# Side-chain changes in a minibinder against damage-inducible protein DinB

Target, damage-inducible protein DinB: MKTESVATSQELFISTEAMLAHWQGHRNLTRRTIELFPEDKLFDYSIGGMRPFAQLVMEMIDIALPGVEGLASGKWEKVEEFDHTKSMPSTKAGLLELWDKVTKVIDETWPRITSERFQQVEVAFGQYENSNYATLLYFVDNEIHHRGQGYVYLRSLGIEPPFFWER

Starting minibinder: MEGMTLEEILEAIRNGESYDTLEDLSELLSELISAAEEEGLSDEEIQEVLDVFREKNGLSKFQLIYIALFDDDAAEVVMRIFYGLR

Backbone model:
């Protein structure tokens, strides 16, 4: 016998719409950061043994694309599945196109992520146990961290990055 | 690939070359999906084509998805098959 007819969903202090807007705002800033790299520097320039910015962008994509599906469905891909040796775009235009395709997938998937989903504790990518809202925060944190590396690269090349607050 | 049955498509993949670049893989994948749709293959049959394509070219599931994203029609089919999205 079911004991409840209507359960109050767990309340988030911000709406899921606001969470999406926050993430997509950061993604737009990252996109503008990618645009500013000279073509060859995007793929082969780095500082201090760090990775070129295109590889950092691929890490962001590797997190975002399977990650948004995991948030929605609870079907989490394992970390060892992340390999882009044959799927890495060879041009800035290709990398931006892939970025935009992922933006579209996030928008299309987002309606399936309810407030209840964000409160669930799951093992993201087969390895990282956390609430789904904390996992989403990590997607954004990872992107911000690596975009910060991209800002340092741009400055070292004499290129002014976008204002970090304009998103 | 036009006018090919499932078995002809699978045999063409198995007997063909393997590829290592995004551009070649994306072009071939788009052609395979177009041929499969023209032949009216079911999602199960298309899944089999994708599995043989992945094995032939040494592709993980994610590599295939990323390759497919560069053609809107291929992306729709691949995402539907792997995630059930419509």

All structures and binding outcomes described here are computed predictions, not experimental measurements.

## 1. Candidate L22N

For the L22N variant, the predicted strength of binding falls below that of the parent, meaning the best design so far, here the starting sequence. L22, in the binder's second helix, rests against P89 in a target loop. With asparagine there, the complex cannot be modelled with confidence. A polar amide is probably a poor partner for the nonpolar proline ring, and leucine stays.

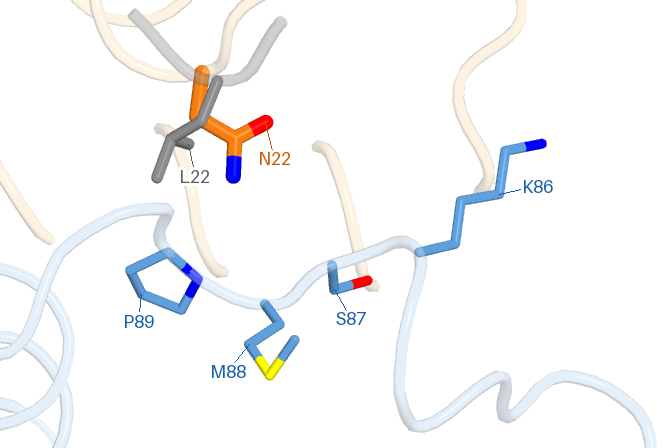
L22N near target K86, S87, M88 and P89, with the old side chain in gray, the new one in orange and target residues in blue. Only one of the repeated predictions is pictured each time, with dashes for its possible hydrogen bonds; a bond that most other predictions lack is treated as absent in the text.

## 2. Candidate Q63K

Relative to the parent, Q63K is predicted to make the design a poorer binder of the target. Q63, in the binder's fourth helix, lies against target S87, whereas the lysine variant has no reliable placement. A neutral amide may suit this site better than a long, positively charged side chain, particularly with target K86 close by. The change is discarded.

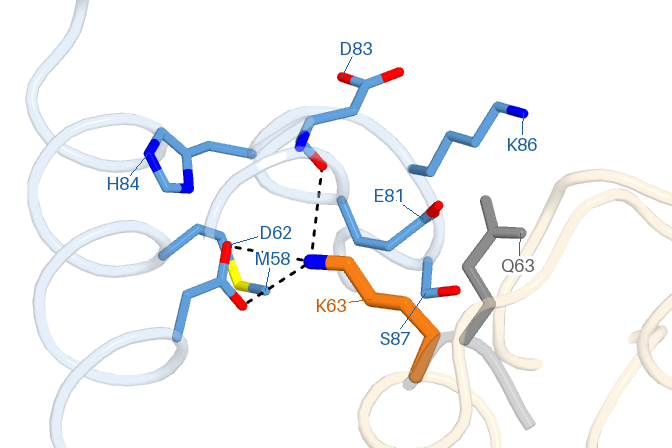
Q63K with target M58, D62, E81, D83, H84, K86 and S87.

## 3. Candidate L22F

The L22F variant is predicted to be a much stronger binder than the parent. Where leucine meets only target P89, phenylalanine lies along the loop across K86, S87, M88 and P89. Elsewhere, binder E23 gains a hydrogen bond to the backbone of target S90, binder L25 meets target K86, and binder S60 forms a hydrogen bond to target E81. Binder Y66 loses its packing against target D62.

Together with L22N, this suggests that the loop favors a broad nonpolar surface, which an aromatic ring supplies. L22F becomes the parent.

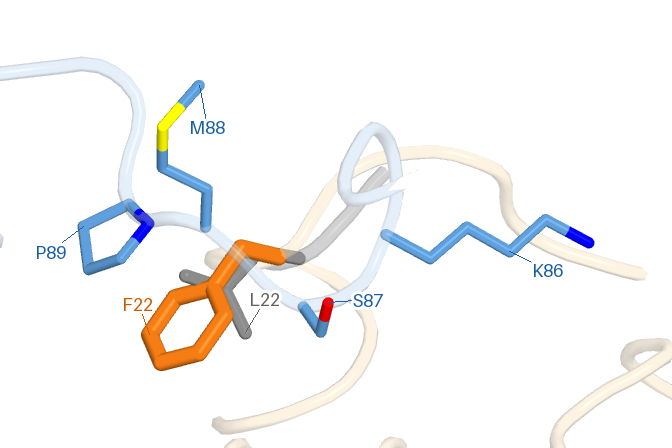
L22F beside target K86, S87, M88 and P89.

## 4. Candidate Y83M

For the Y83M variant, the computed strength of binding grows. In the parent, Y83 of the binder's fifth helix only grazes target P66, E69, K75 and E77, while methionine settles against target E69. The flexible, unbranched chain may fit this surface more easily than a rigid ring.

Other contacts shift too. The backbone of binder Y19 gains a hydrogen bond to target K86, binder Q63 gains one to target S87, and binder Y66 packs against target L98. Three binder–target contacts disappear: the D20–K86 salt bridge, the S60–E81 hydrogen bond and the F62–V79 packing. The benefit may therefore extend beyond the local fit. Y83M is carried forward, giving the parent L22F/Y83M.

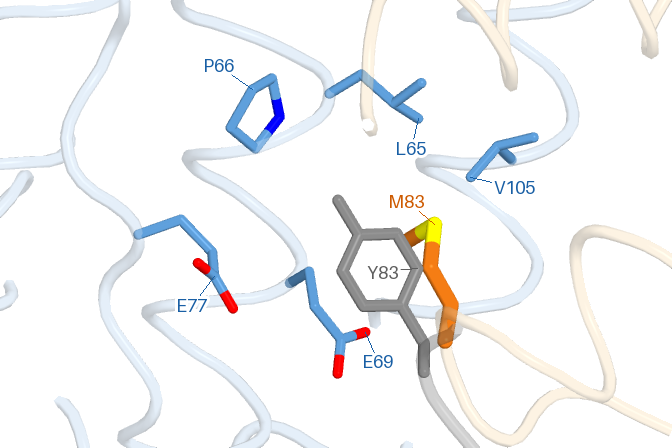
Y83M with target L65, P66, E69, E77 and V105.

## 5. Candidate L69N

Relative to the parent, L69N makes the design a far poorer binder in the prediction. L69, in the binder's fourth helix, packs against K101 on a target helix, and the asparagine variant yields no dependable bound structure. Lysine has a long hydrocarbon stem beneath its charged tip, and leucine probably covers this stem in a way that a short polar group cannot. Leucine is retained.

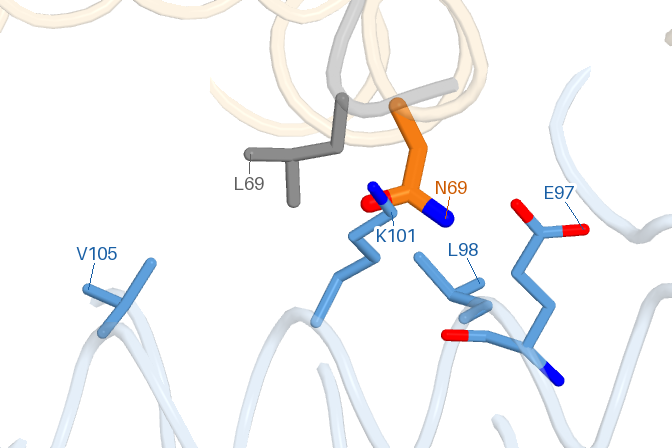
L69N, with the variant laid onto the earlier design's pose, near target E97, L98, K101 and V105.

## 6. Candidate F62Y

The F62Y variant is essentially no different from the parent in predicted binding. Both rings, projecting from the binder's fourth helix, pack against target L65, P66 and E77. The added hydroxyl finds no hydrogen-bond partner on the target, so the shared aromatic ring appears to do the work. The parent keeps phenylalanine.

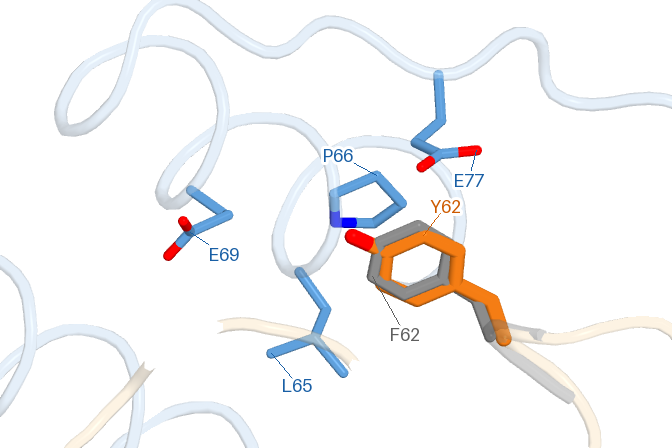
F62Y among target L65, P66, E69 and E77.

## 7. Candidate M1L

For the M1L variant, the modelled strength of binding holds at about the parent's level. Position 1 is the binder's amino terminus, and neither methionine nor leucine makes lasting contact with the target. Exchanging two nonpolar residues there plausibly leaves the interface alone, and the change is not adopted.

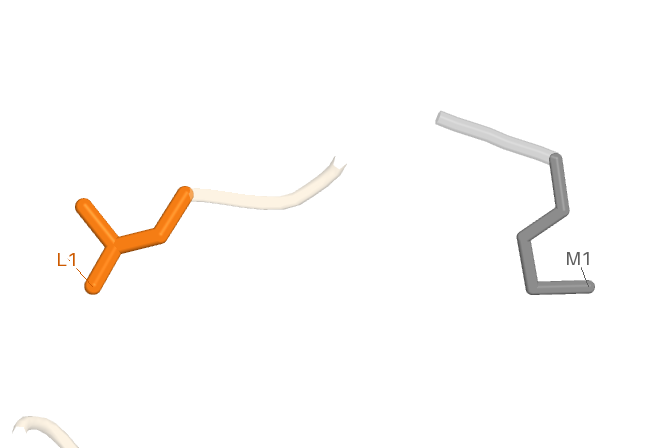
M1L, with the old binder laid onto the new pose and no target residue close enough to be drawn.

## 8. Candidate K61A

Relative to the parent, K61A is predicted to give a roughly equivalent binder. K61, in the binder's fourth helix, forms a salt bridge with E77 in a target loop. Alanine makes no persistent target contact, while binder S18 picks up a hydrogen bond to target K86. The salt bridge may be worth little, as is common for charge pairs exposed to water, or the new bond may offset its loss. The parent is unchanged.

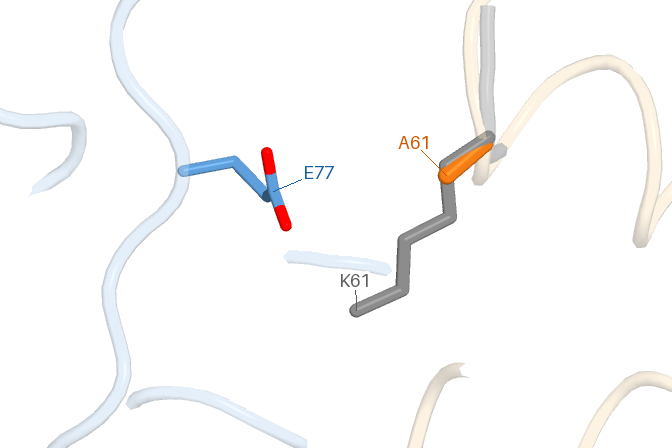
K61A opposite target E77.

## 9. Candidate T21F

The T21F variant is expected to be a much weaker binder than the parent. T21, in the binder loop just before F22, only brushes target K86. Phenylalanine finds no stable contact with the target, and binder D20 regains its salt bridge with target K86. These contacts do not explain so large a loss. One possibility is that threonine helps shape the start of the second helix, as it often does at helix ends. Threonine stays.

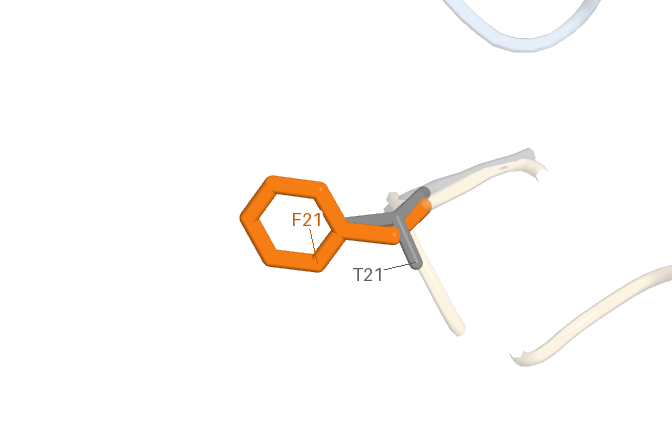
T21F, with no target residue close enough to be drawn.

## 10. Candidate L85V

For the L85V variant, the predicted strength of binding stays about the same. L85, in the loop at the binder's carboxyl terminus, lightly touches target T109 and R112, and the shorter valine skims only R112. Such marginal contacts seem to contribute little, and the change is not kept.

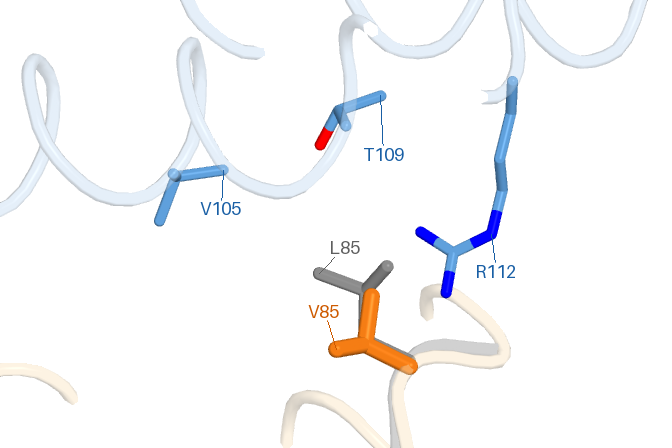
L85V near target V105, T109 and R112.

## 11. Candidate E23T

Relative to the parent, E23T yields a poorer binder of the target in the model. E23, next to F22 in the binder's second helix, hydrogen-bonds to both the backbone and the side chain of target S90. Threonine makes neither bond and hardly reaches the serine. Binder I67 gains packing against target S87, and the backbone of binder L69 gains a hydrogen bond to target K101, but these apparently do not compensate. The reach and carboxylate of glutamate seem to matter, and it remains in the parent.

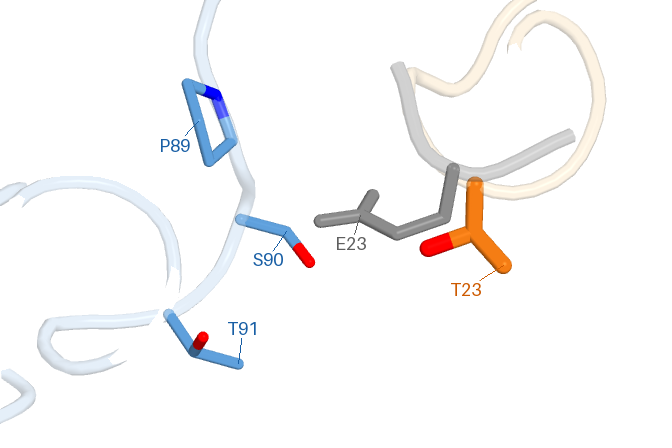
E23T beside target P89, S90 and T91.

## 12. Candidate L69Q

The L69Q variant is computed to be a far weaker binder than the parent. The leucine's packing against target K101 again gives way to a complex that cannot be placed with confidence. Glutamine is longer than asparagine, yet it also fares badly, which suggests that extra reach cannot replace a nonpolar surface. The change is dropped.

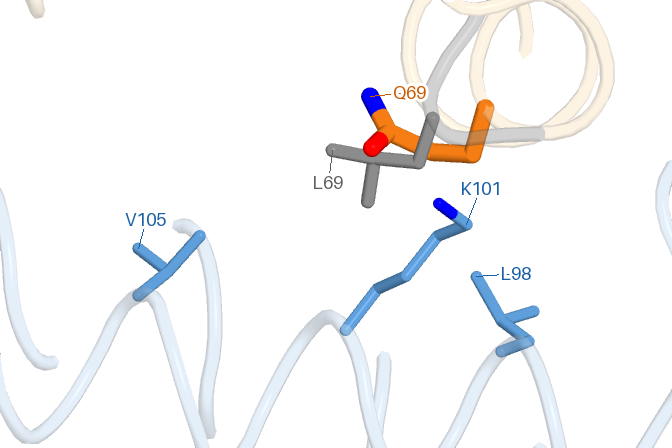
L69Q with target L98, K101 and V105.

## 13. Candidate L69G

For the L69G variant, the predicted strength of binding drops sharply. Glycine removes the side chain that lies against target K101, and the bound arrangement becomes uncertain. Because no polar side chain is introduced, the simplest explanation common to all three replacements is the loss of leucine's hydrophobic packing. Glycine may also loosen the helix. The parent keeps L69.

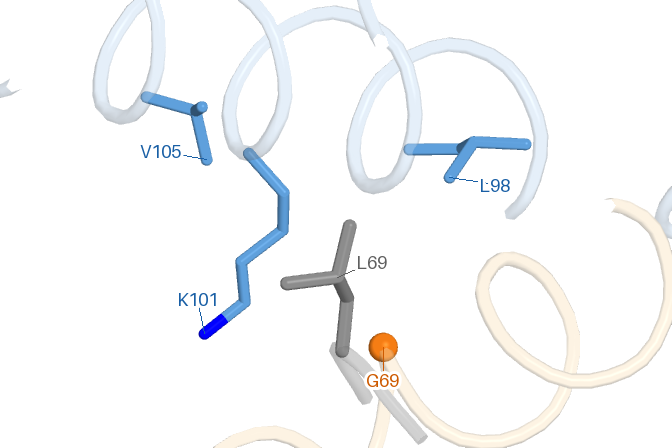
L69G with target L98, K101 and V105.

## 14. Candidate K61N

Relative to the parent, K61N leaves the design an approximately equivalent binder by prediction. The salt bridge to target E77 is reduced to a glancing contact, with no gain elsewhere. Since alanine is also tolerated, this charge pair is probably dispensable. Lysine remains, as neither replacement offers an advantage.

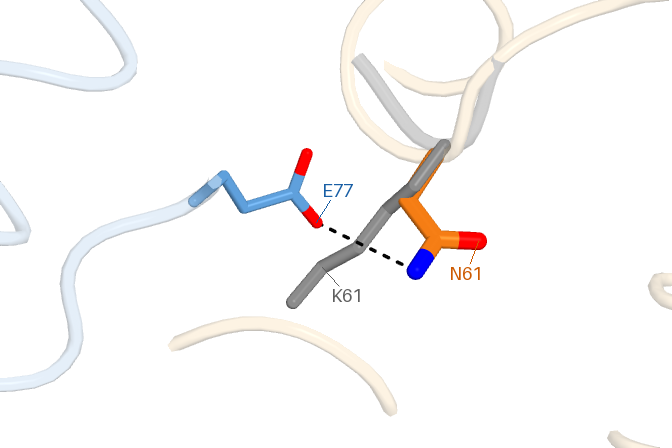
K61N opposite target E77.

## 15. Candidate M79K

The M79K variant is predicted to be a stronger binder than the parent. M79, in the binder's fifth helix, packs against target V105, whereas lysine forms a salt bridge with E108 on the same target helix. Binder M83 now packs against V105, so the valine remains covered, and binder F62 adds contact with target E69. The gain plausibly comes from adding a complementary charge while a neighbor takes over the nonpolar contact. The change is kept, making L22F/Y83M/M79K the parent.

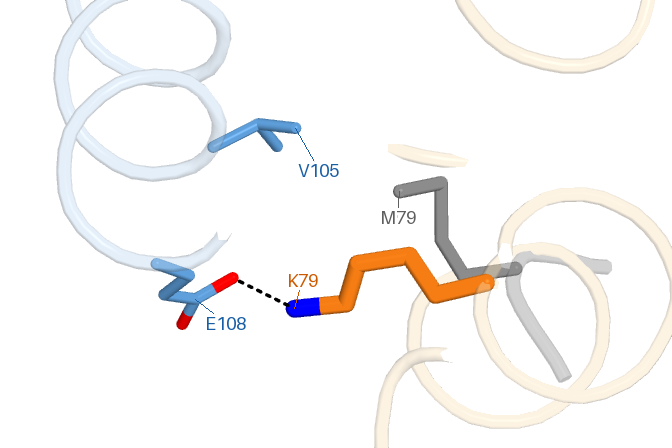
M79K with target V105 and E108.

## 16. Candidate E2K

For the E2K variant, the expected strength of binding is largely unchanged. Neither glutamate nor lysine at this position in the binder's amino-terminal loop keeps contact with the target. The charge reversal probably has no partner to act on, and it is not carried forward.

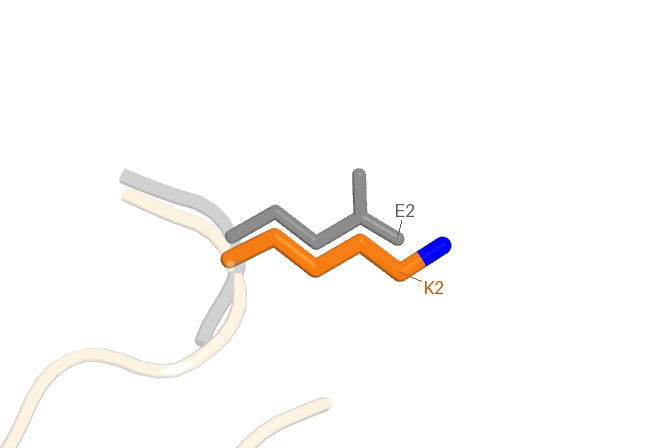
E2K, with no target residue close enough to be drawn.

## 17. Candidate F62Y

Relative to the parent, which now carries K79, F62Y again gives a comparable binder in the prediction. Tyrosine keeps phenylalanine's packing against target L65, P66 and E77 but not E69, while binder F70 gains contact with target P89. In both backgrounds, the hydroxyl seems tolerated without being useful. Phenylalanine is retained.

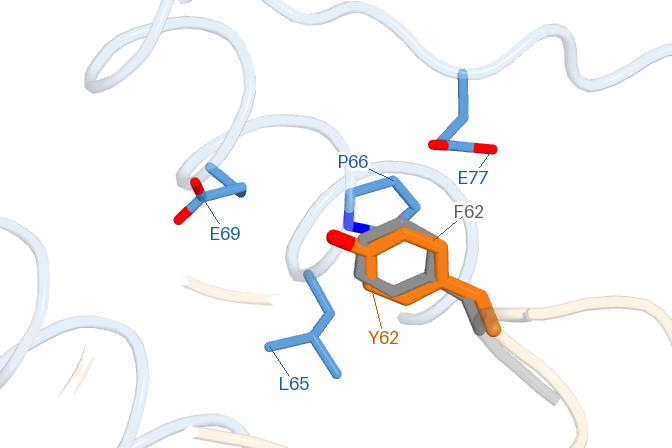
F62Y among target L65, P66, E69 and E77.

## 18. Candidate M83W

The M83W variant is modelled as a much weaker binder than the parent. Binder M83 packs against target L65, E69 and V105, and its backbone hydrogen-bonds to target R112. Tryptophan keeps L65 and E69 but loses both V105 and the hydrogen bond, and binder F62 loses its packing against target L65 and E69. The bulky indole may crowd the patch that the two binder residues share. Tyrosine is also less favorable than methionine here, consistent with a preference for a slender, flexible side chain. Methionine stays.

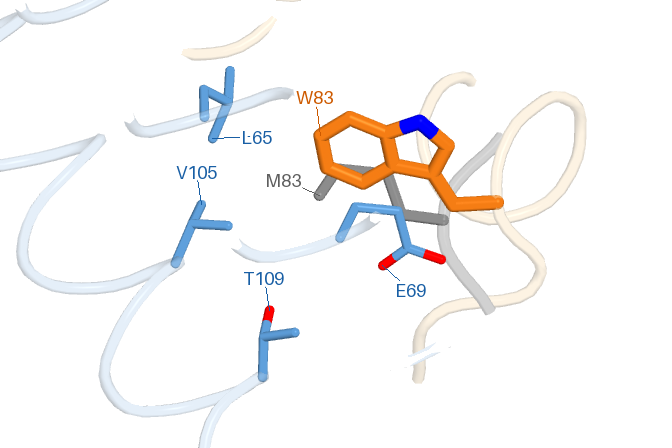
M83W with target L65, E69, V105 and T109.

## The resulting design and what the target favors

The best design overall is L22F/Y83M/M79K. It is predicted to bind far more strongly than the starting minibinder, and its interface is modelled with confidence.

Final minibinder: MEGMTLEEILEAIRNGESYDTFEDLSELLSELISAAEEEGLSDEEIQEVLDVFREKNGLSKFQLIYIALFDDDAAEVVKRIFMGLR

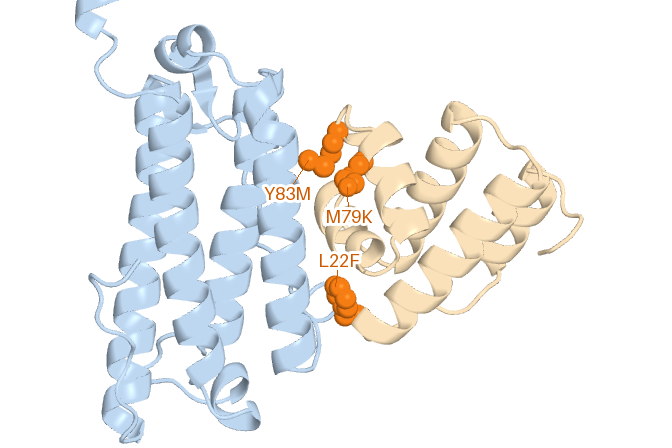
The whole final complex, with the target in pale blue, the binder in pale orange and the side chains that differ from the start as orange spheres.

Along the target loop from K86 to S90, the predictions favor a large nonpolar ring at binder position 22, with phenylalanine covering target S87, M88 and P89. They also favor glutamate at binder position 23, to hydrogen-bond with target S90, and glutamine over lysine at binder position 63, which bonds to target S87 and the backbone of target D83.

Against the target helices, the predictions favor leucine at binder position 69, over target K101 and V105, and a flexible methionine at binder position 83, over target L65, E69 and V105. Lysine at binder position 79 is favored as a partner for target E108, and either phenylalanine or tyrosine serves at binder position 62. Binder Y66 packs against target M58, I61, L65 and L98, binder F70 against target G94, E97 and L98, and binder D72 pairs with target K101, although no candidate tests these three positions.

Binder positions 1, 2, 61 and 85 tolerate the changes tried, with no predicted gain. The predictions favor avoiding a polar amide or glycine at binder position 69, asparagine at 22, threonine at 23, lysine at 63, and bulky aromatic side chains at 21 and 83.